Client: The target is a lipocalin-like domain-containing protein from Spirosoma: MKKYYAFLVLLGIGFAACTKNNDVAPDSSSRIAGTYQLTYIRQDSADVVDSLVLPYIVGGQTVISGTITATRIAGTTPTDSLAVSLTVQGQASTSPLGRVEVRTNGNSYDLYSGTDKVGTADGTNIEIDTDPANTQTFRLVLRGKK

The starting minibinder is: SLEDFFLRGPYKYYVKASGGKKLSELSKEEKKEVMKKMIELIKKEQGNSIAAKLMEFFTDIAFMPAN

Structure prediction before any mutation:
């Protein structure tokens, strides 16, 4: 009965053009939504791996910090919009990274851009990995934590 | 430096874009031009992937005018 209830509520709300899903259990897009503090950036290129732990602190002062923000996109397929923000010496900038489909995988969620897996999340931690299968010559890994 | 971090990571593209010069031999303006070329090479291979978007963002941050 729980499967039918959740399925029917999601379809009914969507078709009725309802903008609010108060009676629907949180879906995967809602469970990962929020702002994650960047803790780690890694770059892989063939024989070169380089990483940076964030916040980057020099002389007791934060020089580099950042966030990953996942924002739920309303719709029938669990989707979040991702954005990255960096603050460098007090100057903040933000860039959209695009939408990801959120697919449940056990106790966590896989993030997809089209057919490509580009990350994971569990509601507390998020990882963006541009090439987890290591099939390309350049790979970025970003990690964030709430 | 932040620009040096992002220049070192994509080494294959760095070698192609810089002609194999050492980072210490490049001015900041030359580093910016090399990074722009690296982004073009990434886009040629991967398209407008998340990696390409991140590298464009990192370039904009690393080479912002000083306040």
């Amino acid at each position: 009965m729980k499967k039918y209830y959740a399925f029917l509520v999601l379809l009914g709300i969507g078709f009725a053009a309802c903008t609010k899903n108060n009676d629907v259990a949180p879906d995967s897009s809602s469970r990962i939504a929020g702002t994650y503090q960047l803790t780690y950036i890694r770059q892989d290129s063939a024989d070169v791996v380089d990483s940076l732990v964030l916040p980057y602190i020099v002389g007791g002062q934060t020089v580099i910090s950042g966030t990953i923000t996942a924002t739920r996109i309303a719709g029938t397929t669990p989707t979040d919009s991702l954005a990255v923000s960096l603050t460098v010496q007090g100057q903040a900038s933000t860039s959209p990274l695009g939408r990801v489909e959120v697919r449940t995988n056990g106790n966590s969620y896989d993030l997809y851009s089209g057919t490509d897996k580009v990350g994971t999340a569990d509601g507390t931690n998020i990882e963006i990995d541009t090439d987890p299968a290591n099939t390309q010559t350049f790979r970025l890994v970003l990690r964030g934590k709430k | 430096s932040l620009e040096d971090f992002f220049l070192r990571g994509p080494y294959k593209y760095y070698v192609k874009a810089s002609g194999g010069k050492k980072l210490s031999e490049l001015s900041k303006e030359e580093k910016k031009e090399v990074m722009k070329k690296m982004i073009e090479l990434i886009k040629k291979e991967q398209g407008n992937s998340i990696a390409a978007k991140l590298m464009e963002f990192f370039t904009d941050i690393a080479f912002m005018p000083a306040n």

Consultant: All structures and outcomes here are computed predictions, with nothing measured at the bench.

Client: What does mutating the binder's Gly9 to Asp do?

Consultant: Predicted binding is about the same, so the start remains the working design. Asp adds a hydrogen bond from this loop to target Ser45, but the binder loses backbone hydrogen bonds to target Gln43 and Ser45, which may cancel the gain.

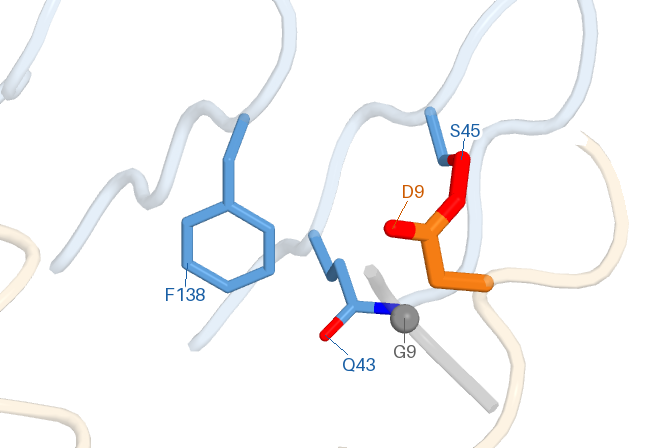
Gly9 to Asp, with the old side chain gray, the new one orange, and target Gln43, Ser45 and Phe138 blue. These views use one predicted model apiece and draw its polar contacts as dashes; only those that persist from model to model count as bonds in the text.

Client: And Leu54 to Val, in helix 4?

Consultant: It makes little difference to predicted binding, and Leu stays. The shorter Val still meets target Leu97 and Leu140 but no longer reaches Leu142, suggesting that this hydrophobic patch tolerates some trimming.

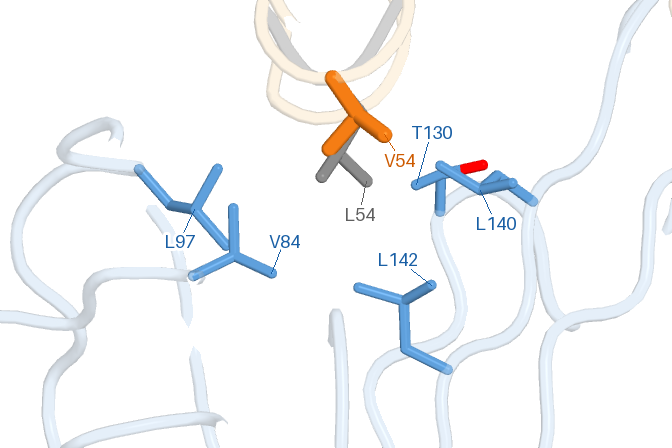
Leu54 to Val, with target Leu97, Leu140 and Leu142.

Client: What about Leu41 to Glu, in helix 3?

Consultant: This design is predicted to bind more tightly and becomes the working design. Neither side chain has a lasting contact with the target. Binder Tyr13 and Glu45 gain contacts around target Gln136 and Thr137, so the benefit may be indirect.

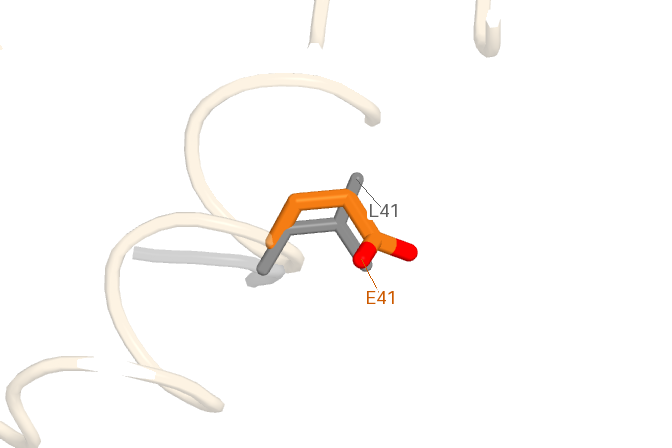
Leu41 to Glu, with no target residue near enough to draw.

Client: How does Phe57 to Ser fare, in helix 4?

Consultant: Predicted binding is weaker. Phe lies across the target's strands at Val84 to Leu86 and Ser93 to Ser95, whereas Ser only grazes Ser95. Losing that broad cover probably explains the drop.

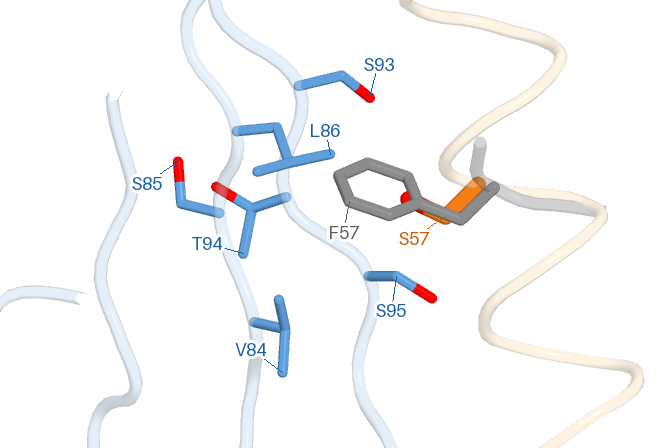
Phe57 to Ser, with target Val84, Leu86, Ser93 and Ser95.

Client: And Phe57 to Trp?

Consultant: It is also predicted to bind more weakly than the working design. Trp covers the same residues and adds a hydrogen bond to target Ser93, but binder Leu54 loses touch with target Val84. The larger ring may disturb nearby packing.

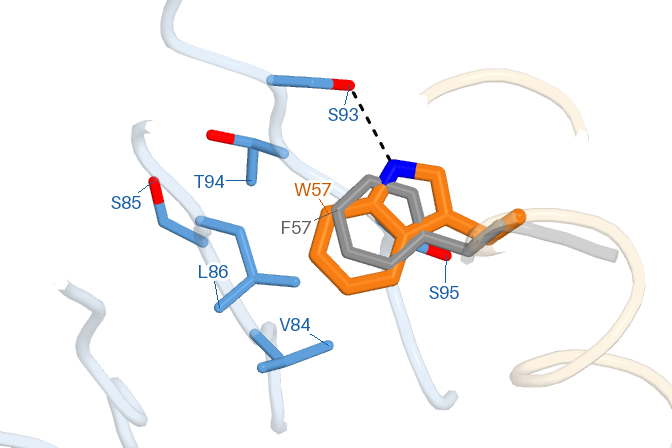
Phe57 to Trp, with target Val84, Leu86, Ser93 and Ser95.

Client: What happens with Ile50 to Thr, in the same helix?

Consultant: Predicted binding is essentially unchanged, so Ile is kept. The smaller, polar Thr holds on to target Thr130 and gives up Val118, a contact that seems dispensable.

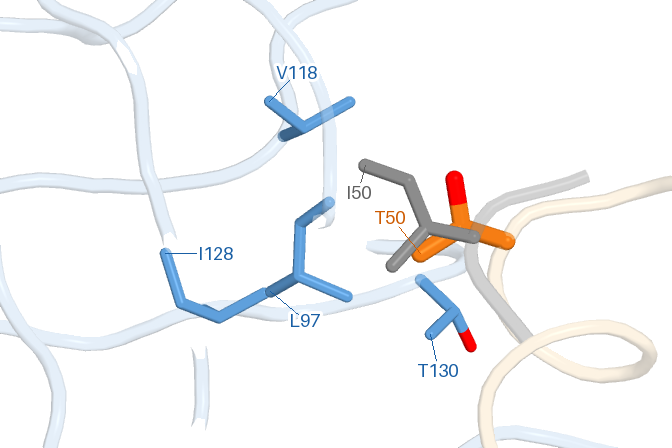
Ile50 to Thr, with target Val118 and Thr130.

Client: What about Phe6 to His, in helix 1?

Consultant: The design is predicted to bind more weakly. Phe only brushes target Ile41 and Gln43, and His only Gln43. Binder Phe5 also loses its packing against target Ile41, so the more hydrophobic ring may help seat its neighbor.

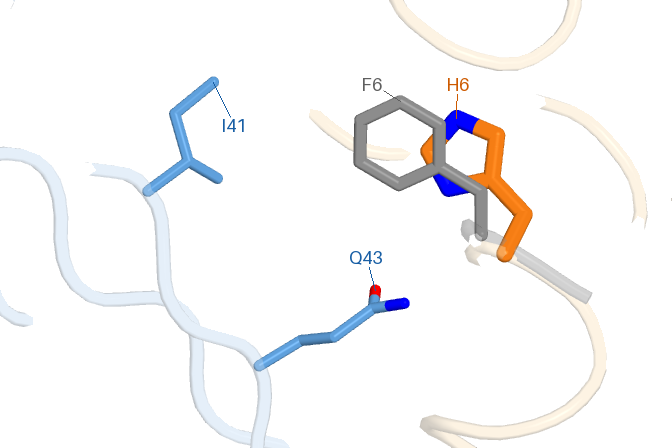
Phe6 to His, with target Ile41 and Gln43.

Client: And Met64 to Tyr, in the binder's tail?

Consultant: Predicted binding weakens. Met lightly touches target Gln91 and Ser93, while Tyr finds no stable partner. Binder Tyr11 and Glu45 lose hydrogen bonds to the target elsewhere, but the local contacts offer little explanation.

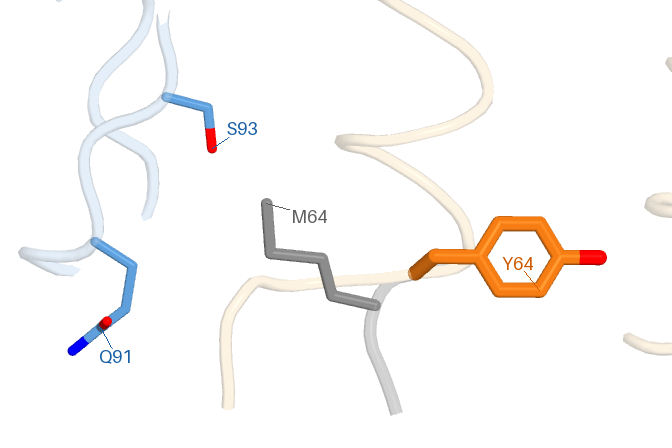
Met64 to Tyr, with target Gln91 and Ser93.

Client: What does Pro10 to Asn do, in the loop after helix 1?

Consultant: Predicted binding holds level, and Pro stays. Both rest against target Phe138, and Asn adds a hydrogen bond to target Gln43. Such a bond may gain little when it replaces bonds to water.

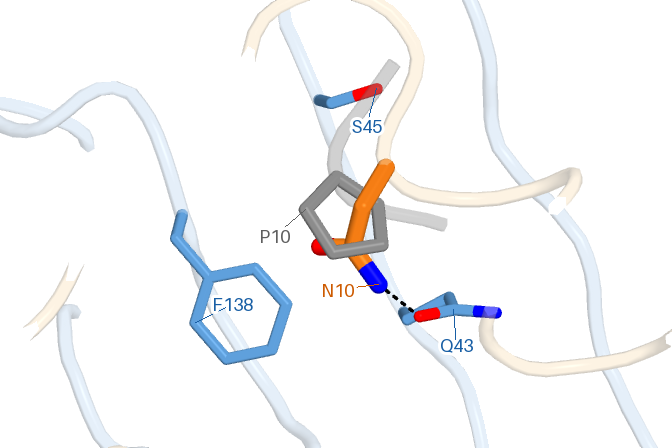
Pro10 to Asn, with target Gln43, Ser45 and Phe138.

Client: How about Arg8 to Glu, in helix 1?

Consultant: That design is predicted to bind more weakly. Arg forms a salt bridge with target Asp50, and Glu puts a negative charge beside that same carboxylate, probably turning attraction into repulsion.

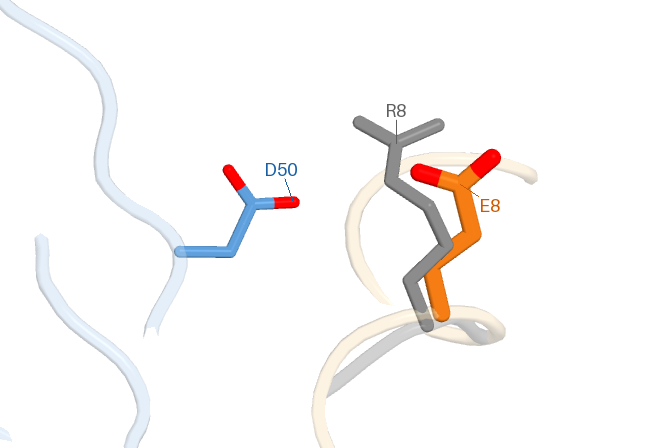
Arg8 to Glu, with target Asp50.

Client: And Phe6 to Ile?

Consultant: Predicted binding is weaker. Like His, Ile keeps just a glancing contact with target Gln43. Hydrophobicity alone seems insufficient, although these sparse contacts do not show why Phe is preferred.

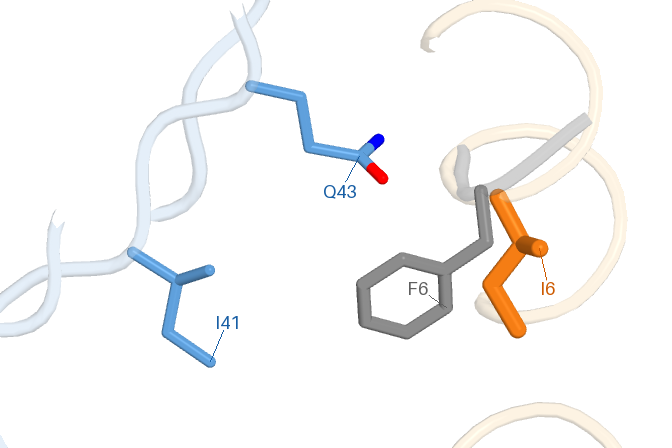
Phe6 to Ile, with target Ile41 and Gln43.

Client: What comes of Phe58 to Tyr, in helix 4?

Consultant: It is predicted to bind more weakly. Tyr keeps target Leu86 and adds Leu140, but binder Met55 loses target Leu140 and binder Phe57 loses target Ser85. A hydroxyl may be hard to accommodate among leucines.

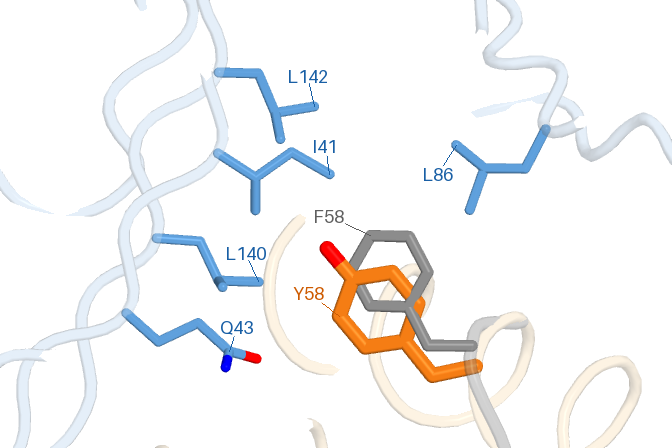
Phe58 to Tyr, with target Ile41, Leu86 and Leu140.

Client: And Asn67 to His, at the binder's C-terminus?

Consultant: There is no real change in predicted binding. Asn has no persistent contact and His merely skims target Gln91, so little seems at stake. The working design still carries only Leu41 to Glu.

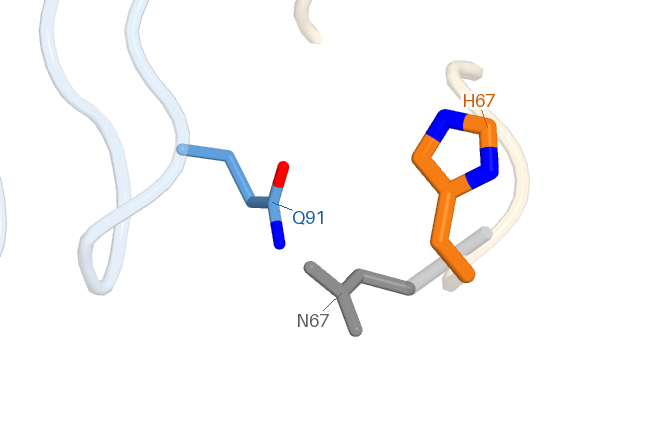
Asn67 to His, with target Gln91 and the old binder laid onto the new pose.

Client: What about Asp60 to Lys, in helix 4?

Consultant: Predicted binding is much stronger, and this becomes the working design. Neither residue steadily touches the target, yet contacts shift elsewhere. Binder Leu2 gains target Val63 and Gln89, and binder Phe6 gains target Ile64, while binder Phe5, Gly9 and Pro10 each give up a contact. The charge reversal may favor a different seating of helix 1, but no direct contact explains it.

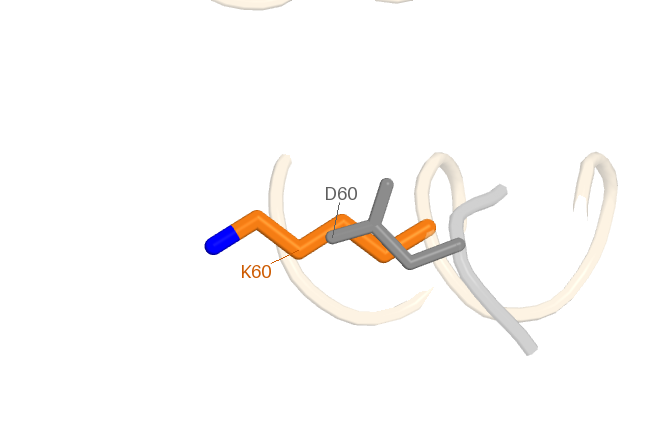
Asp60 to Lys, with no target residue near enough to draw.

Client: How does Gly9 to Ala fare?

Consultant: The design is predicted to bind more tightly, so Ala joins the working design. It keeps the backbone hydrogen bond that Gly now makes to target Gln43 and adds packing against Gln43 and Leu140. A methyl group plausibly fills a small gap. Asp brought no gain here, though in an earlier design.

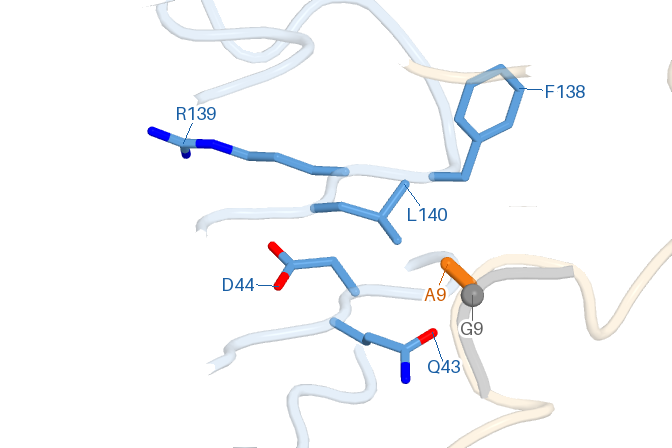
Gly9 to Ala, with target Gln43, Phe138 and Leu140.

Client: And Phe57 to Tyr?

Consultant: Predicted binding is far weaker. Tyr covers the same surface as Phe and hydrogen bonds to the backbone of target Leu86 and Ser93. Meanwhile, binder Leu2 trades target Tyr56, Val63 and Gln89 for Val88. Accommodating the hydroxyl may shift the binder at a cost the new bonds cannot repay.

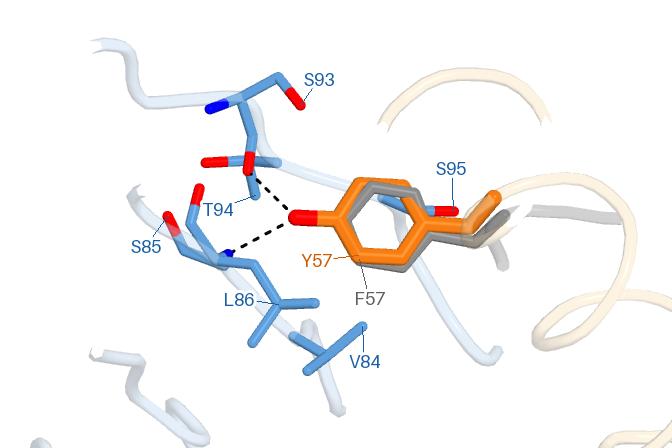
Phe57 to Tyr, with target Val84, Leu86, Ser93 and Ser95.

Client: What does Gln46 to Val do, in helix 3?

Consultant: It leaves predicted binding about where it is, and Gln stays. Either side chain lies against target Phe138, so the amide appears unnecessary for that contact.

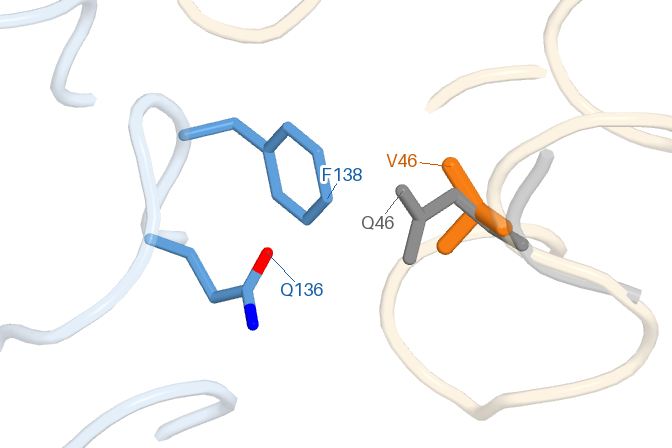
Gln46 to Val, with target Gln136 and Phe138.

Client: And Gln46 to Tyr?

Consultant: This one is predicted to bind more weakly. Tyr also meets target Phe138, while binder Arg8 exchanges packing on target Asp44 for a backbone hydrogen bond to Ser45. The ring's bulk could be responsible, but the contacts leave the cause unclear.

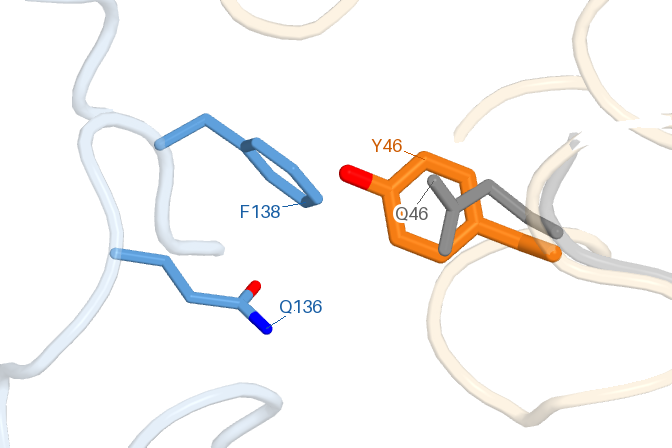
Gln46 to Tyr, with target Gln136 and Phe138.

Client: Which design is best overall?

Consultant: The one combining Leu41 to Glu, Asp60 to Lys and Gly9 to Ala. It is predicted to bind far more tightly than the start, with a confidently modelled interface: SLEDFFLRAPYKYYVKASGGKKLSELSKEEKKEVMKKMIEEIKKEQGNSIAAKLMEFFTKIAFMPAN

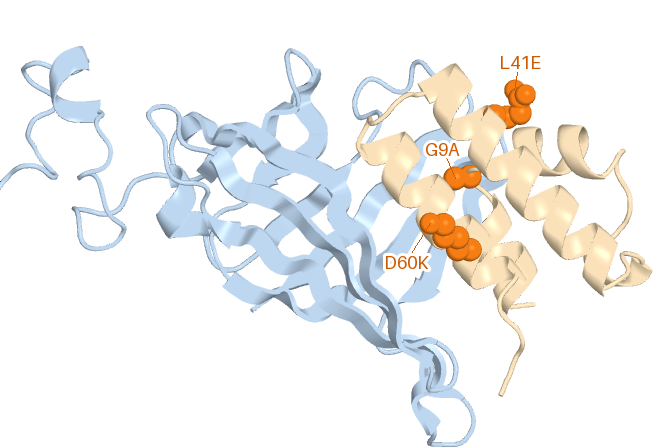
The final complex, with the target pale blue, the binder pale orange and the side chains that differ from the start as orange spheres.

Client: So what does this target want from a binder?

Consultant: The predictions favor hydrophobic side chains from helices 1 and 4 laid against the target's strands. In helix 4, Phe57 spans the surface around target Val84, Leu86 and Ser93, and binder Phe58 meets target Ile41, Leu86 and Leu140. Phe fares best at both among the residues tried. Binder Ile50, Leu54 and Ile61 extend that face, with smaller side chains tolerated at 50 and 54.

In helix 1, Leu2, Phe5 and Phe6 supply the packing, and a positive Arg8 is favored opposite target Asp50. A small Ala suits binder position 9, and Gln or Val suits 46, beside target Phe138. Binder Glu41 and Lys60 are favored too, despite lacking steady contacts.

The predictions argue against Ser, Trp or especially Tyr at binder position 57, Tyr at 46, 58 or 64, His or Ile at 6, and Glu at 8. They favor preserving the nonpolar fit over adding hydrogen bonds, since new side-chain bonds at 9, 10 and 57 bring no predicted gain.